# Fitting a minibinder to a PilN domain

The binder covers a patch where a helix lies beside an exposed strand edge on its target, a PilN domain-containing protein from Hyphomicrobiales. The helix offers hydrophobic side chains, while the strand offers backbone hydrogen bonds flanked by glutamates.

Target: GGQGGGLVAALERRKREVPATVLVLEALSQVLPDDTYVTELQMEGDRVEVAGVSREAAALVRLLEQSRQFAEATFVAPTTRAAGEAGERFHISARILLPMEVAR

Starting 73-residue binder: QPLPPTFSFKPESERQARFFRKLFKVFREADSVEEAKERLRELAKDDPEYREMVEQFMKSMENFEEEFEAYYQ

Every structure and change in binding here is computed, not measured. Each candidate is made from, and compared with, the best design so far, called the parent.

## The helical faces

Q: The binder's Glu65, in its third helix, touches target Pro19 and Ala20 and hydrogen-bonds to the latter's backbone. Is E65Q good or bad for binding?

A: Neither, by prediction, so the parent stays. Glutamine keeps the hydrogen bond and the Pro19 contact, suggesting that the charge is dispensable here.

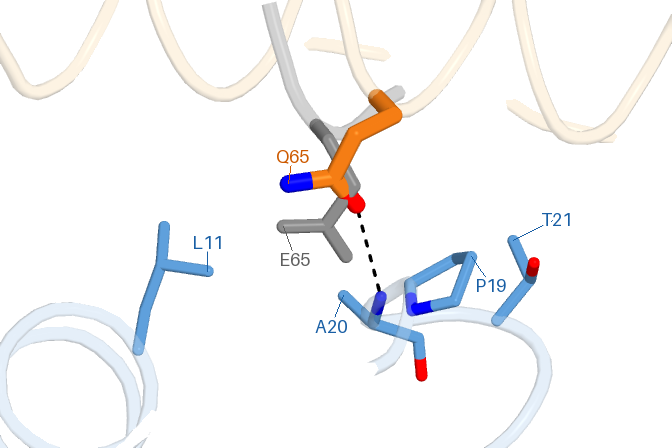
E65Q near target Pro19, Ala20 and Thr21, with the old side chain gray, the new one orange and target residues blue. The close-ups each come from a single predicted structure, whose polar contacts are dashed; the text counts only contacts that most of the models share.

Q: Phe20, in the binder's first helix, rests against target Val38, Thr39 and Glu40. F20Y: keep or toss?

A: Toss; predicted binding worsens. Tyrosine only grazes Val38 and Thr39, although the binder's strand gains contacts. The added hydroxyl may be hard to accommodate against the target's strand.

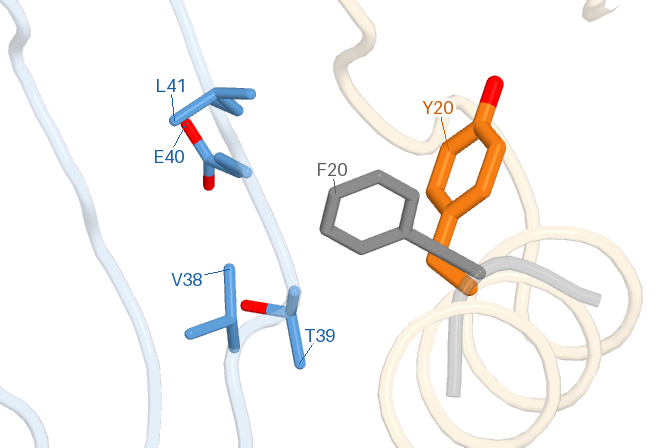
F20Y beside target Val38, Thr39, Glu40 and Leu41.

Q: Binder loop residue Glu29 has no steady partner, and third-helix Phe68 touches target Met100. Could E29G with F68H boost affinity?

A: Yes, the predicted gain is large, and this candidate becomes the parent. The binder shifts, and its Gly29 backbone hydrogen-bonds to target Glu26. Its His68 bonds to the backbone of target Lys15 and touches Val18 and Gly45. Binder Val33 also reaches target Val22 and Leu23, while binder Pro5 loses its hold. Glycine's flexibility and histidine's polar ring may both suit this seating, but their effects cannot be separated.

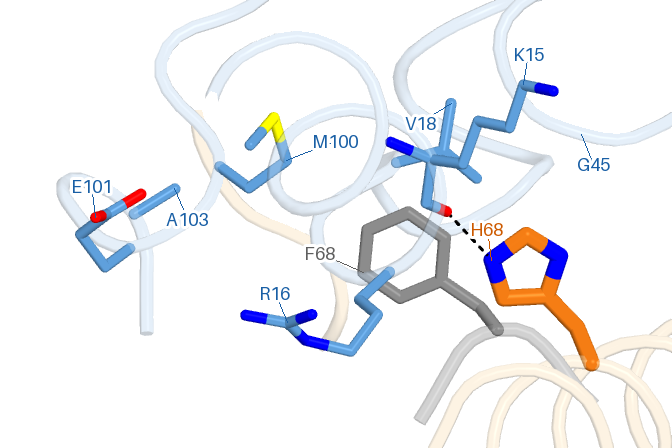
F68H with target residues including Lys15, Val18, Gly45 and Met100.

## Along the strand edge

Q: Thr6, just before the binder's strand, lies against target Glu44. Good or bad for binding: T6E?

A: Bad, with a large predicted loss. The glutamate hydrogen-bonds to target Gln42 but sits close to Glu44, where repulsion between negative charges probably outweighs the new bond.

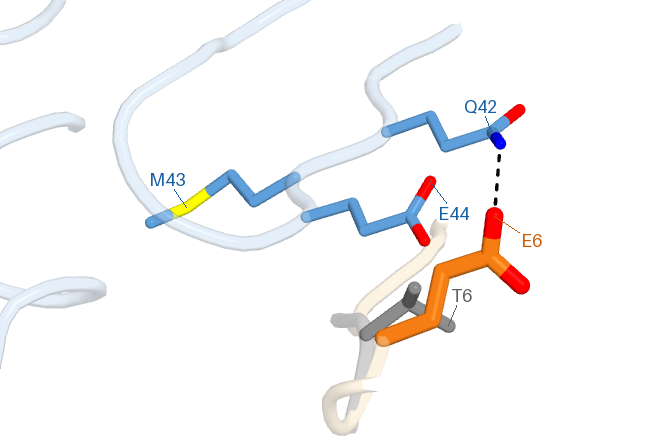
T6E near target Gln42 and Glu44, with the old binder laid onto the new pose.

Q: Lys10, just past the binder's strand, touches target Glu40. Should we keep or toss K10Y?

A: Either; modelled binding is about level, and the parent stays. Tyrosine still touches Glu40 and adds a hydrogen bond to target Gln42, perhaps offsetting the loss of positive charge near an acidic surface.

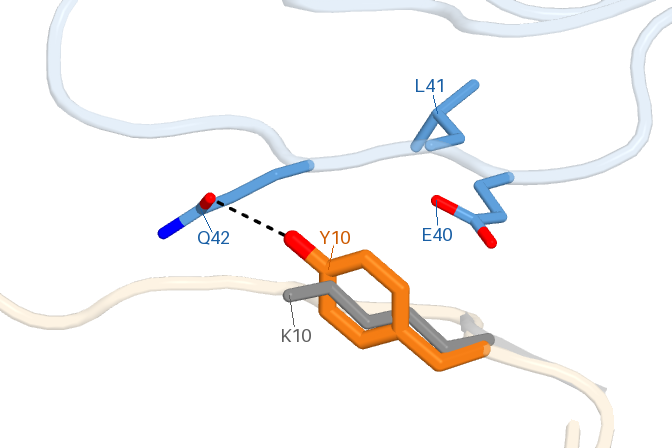
K10Y beside target Glu40, Leu41 and Gln42.

Q: Ser8, within the binder's strand, only brushes target Leu41 and Gln42. Could S8Y strengthen binding?

A: Yes, binding is predicted to improve, making this the new parent. Tyrosine lies across target Glu40 and Gln42 and hydrogen-bonds to Glu40, apparently reaching a surface too distant for serine. Glu40 also gains a salt bridge with binder Lys10, while losing contact with binder Phe20.

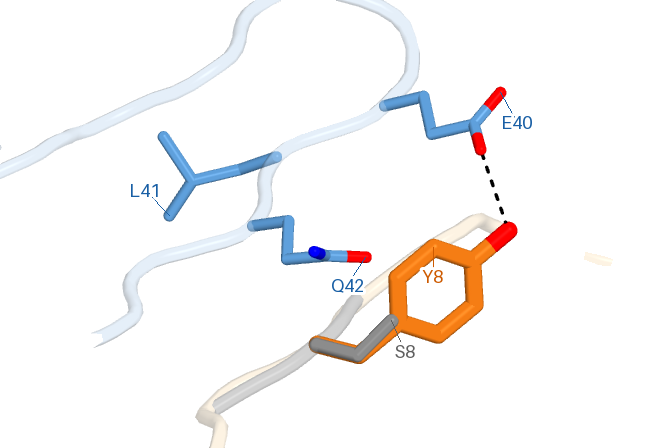
S8Y beside target Glu40, Leu41 and Gln42.

## The first helix and its following loop

Q: Ala17, in the binder's first helix, makes no lasting target contact. Is A17G good or bad for binding?

A: Bad, according to the prediction. Glycine makes no lasting contact either, so contacts do not explain it. Its flexibility may destabilize a helix that carries several interface residues.

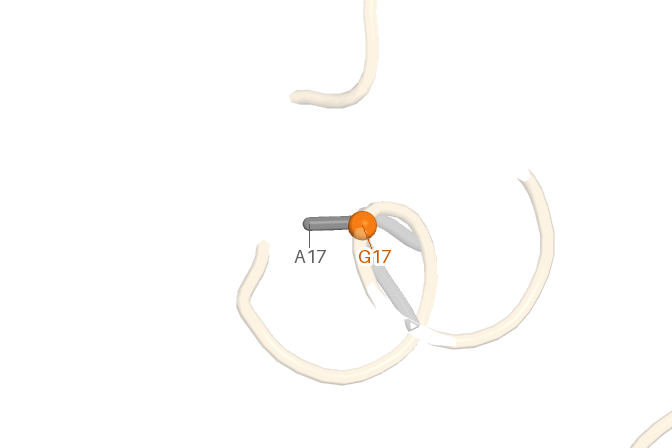
A17G, with no target residue close enough to be drawn.

Q: The binder's loop residue Asp31 also lacks a steady partner. D31G: keep or toss?

A: Either; predicted binding hardly changes, and the parent is retained. Glycine just skims target Val102, suggesting that this position contributes little.

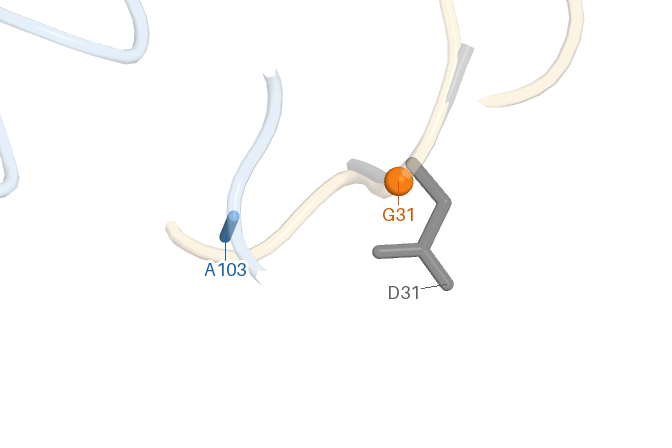
D31G near target Ala103.

Q: Binder Arg28, in the same loop, forms a salt bridge with target Asp34, and binder Glu65 now hydrogen-bonds to target Thr21. Could R28E with E65Q boost affinity?

A: No, the pair is expected to reduce it. In a shifted pose, binder Glu28 touches target Glu26 and hydrogen-bonds to Ser29, while binder Gln65 rests on target Pro19. Losing the salt bridge and the Thr21 bonds could each contribute.

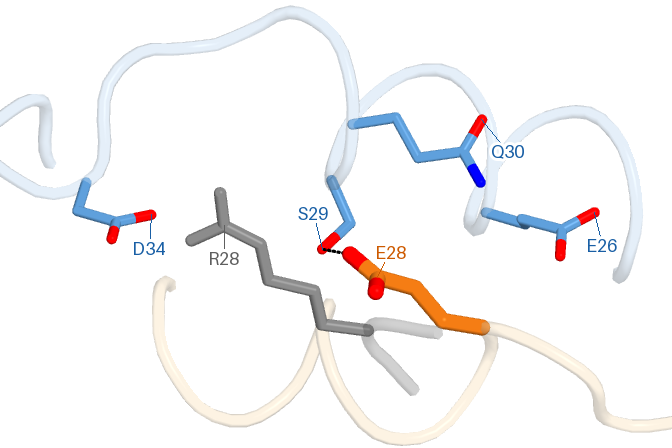
R28E among target Glu26, Ser29, Gln30 and Asp34.

Q: The binder's first-helix Phe24 nestles among target Leu25, Leu28, Ser29 and Val38, whereas its Ala17 has no regular contact. Good or bad for binding: A17G with F24I?

A: Bad, and the computed loss is large. The binder shifts, and its Gly17 grazes target Tyr37 and Val38. Isoleucine reaches only Leu28 and Ser29. The loss exceeds that from A17G alone, suggesting that a smaller, branched side chain cannot fill the ring's place.

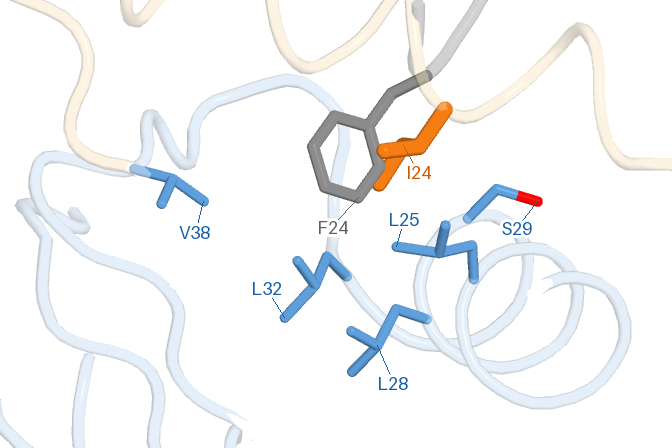
F24I among target Leu25, Leu28, Ser29 and Val38.

Q: The binder's Ala17 sits clear of the target, and its Arg28 pairs with target Asp34. Keep or toss A17G with R28E?

A: Toss; predicted binding falls sharply. The pose moves, with binder Gly17 brushing target Tyr37 and Val38. Binder Glu28 trades the salt bridge for contacts with target Glu26, Ser29 and Gln30. Charge reversal near acidic residues plausibly compounds the cost of A17G.

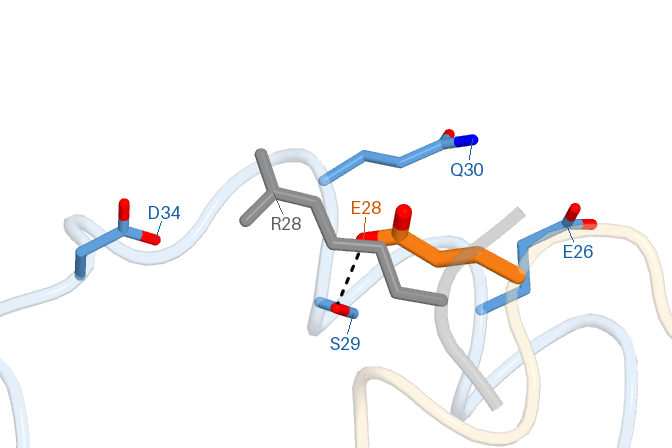
R28E with target Glu26, Ser29, Gln30 and Asp34.

## The N-terminal segment and third helix

Q: The binder's Pro4 and Thr6, in its opening loop, both lean on target Glu44. Could P4K with T6H improve affinity?

A: No, a large drop is predicted. Both replacements still touch Glu44, but the binder shifts, gaining some contacts while losing others at target Thr21, Val22 and Leu23. A poorer fit along that helix may be responsible, though neither replacement is isolated.

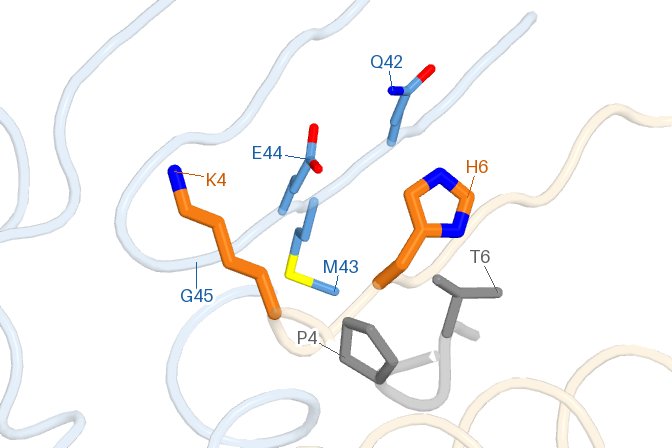
P4K and T6H beside target Gln42, Met43, Glu44 and Gly45.

Q: Binder Ala17 has no steady contact, while binder Glu65 bonds to the side chain and backbone of target Thr21. Is A17G with E65Q good or bad?

A: Bad for predicted binding. Glycine remains out of contact, and glutamine bonds instead to the backbones of target Val18 and Ala20. A17G alone fares similarly, so the glutamine need not be to blame.

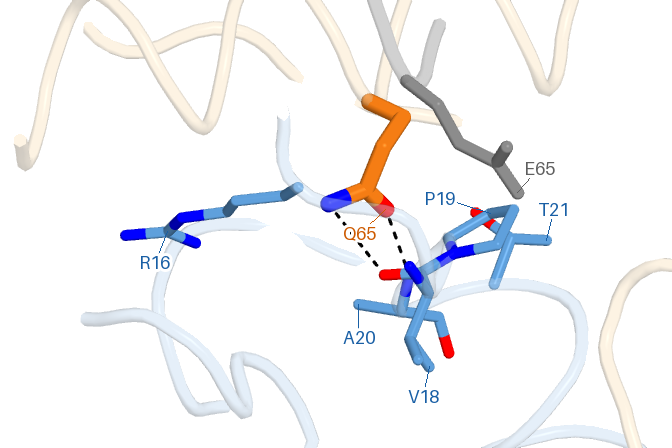
E65Q near target Val18, Pro19, Ala20 and Thr21.

Q: Phe7, in the binder's strand, touches target Thr21 and Leu41 and pairs backbones with Met43. Binder Glu65 also contacts Thr21. F7Y with E65L: keep or toss?

A: Toss; binding is predicted to be far worse. No reliable pose emerges, so the new contacts are unknown. Burying a hydroxyl and removing the glutamate's hydrogen bonds are both possible costs.

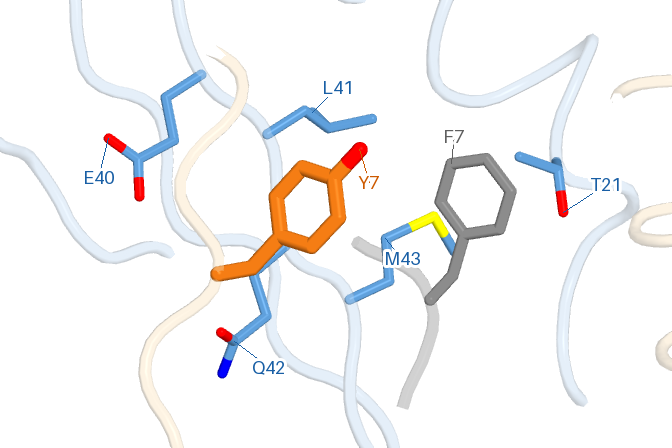
F7Y near target Thr21, Leu41 and Met43, with the candidate laid onto the parent's pose.

Q: The binder's Gly29 bonds through its backbone to target Glu26, and its His68 meets target Lys15, Val18 and Gly45. Could G29E with H68W boost affinity?

A: No, computed binding weakens greatly. The restored glutamate finds no steady partner, and the binder shifts, placing tryptophan against target Leu23 and Glu26. The bulkier ring, the less flexible loop or both may disfavor the parent's seating.

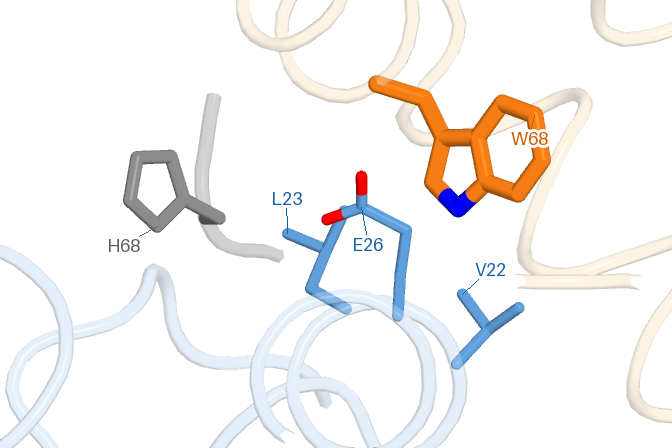
H68W near target Val22, Leu23 and Glu26, with the old binder laid onto the new pose.

Q: Binder Phe7 sits against target Thr21 and Leu41, and binder Lys10 forms a salt bridge with target Glu40. Good or bad for binding: F7R with K10F?

A: Bad, by a wide predicted margin, and the pose is too uncertain to read. Putting a charge in a largely hydrophobic site while removing a salt-bridge partner is a plausible explanation.

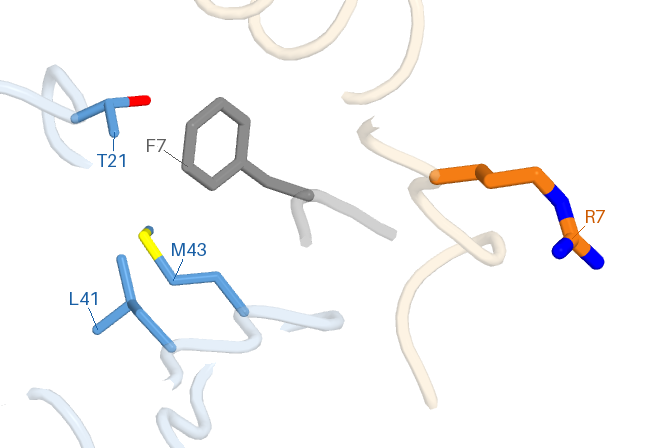
F7R near target Thr21, Leu41 and Met43, with the candidate laid onto the parent's pose.

## The whole interface

The best design carries S8Y, E29G and F68H. It is predicted to bind far better than the start, with a confidently modelled interface.

Final binder: QPLPPTFYFKPESERQARFFRKLFKVFRGADSVEEAKERLRELAKDDPEYREMVEQFMKSMENFEEEHEAYYQ

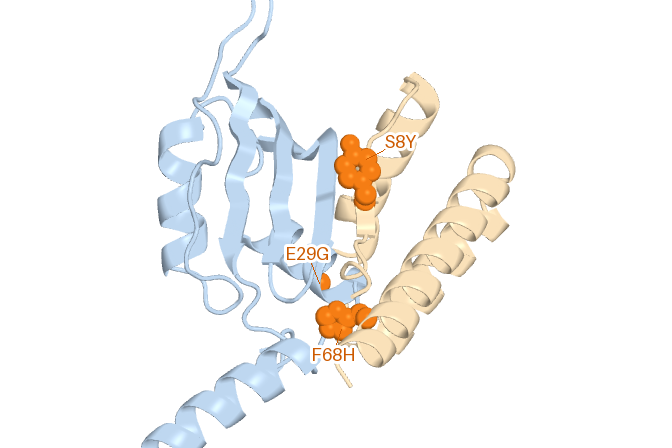
The final complex, with the target pale blue, the binder pale orange and side chains that differ from the start as orange spheres.

The predictions favor a binder whose strand, at Phe7 and Phe9, pairs backbones with target Met43 and Leu41. Beside it, the binder's Phe7, Phe20, Phe24, Phe27 and Phe57 form a hydrophobic face across the target's helix and strand.

Around that face, they favor polar partners: binder Tyr8 and Lys10 at target Glu40, binder Arg28 at target Asp34, and a hydrogen-bonding side chain at binder position 65. The binder's Gly29 and His68 are supported as a pair.

They disfavor glutamate at binder position 6, tyrosine at 20 and glycine at 17, even though that last position lies outside the interface. Replacing binder Phe7, shrinking Phe24, reversing Arg28's charge or combining P4K with T6H also looks costly, though that evidence comes only from paired replacements.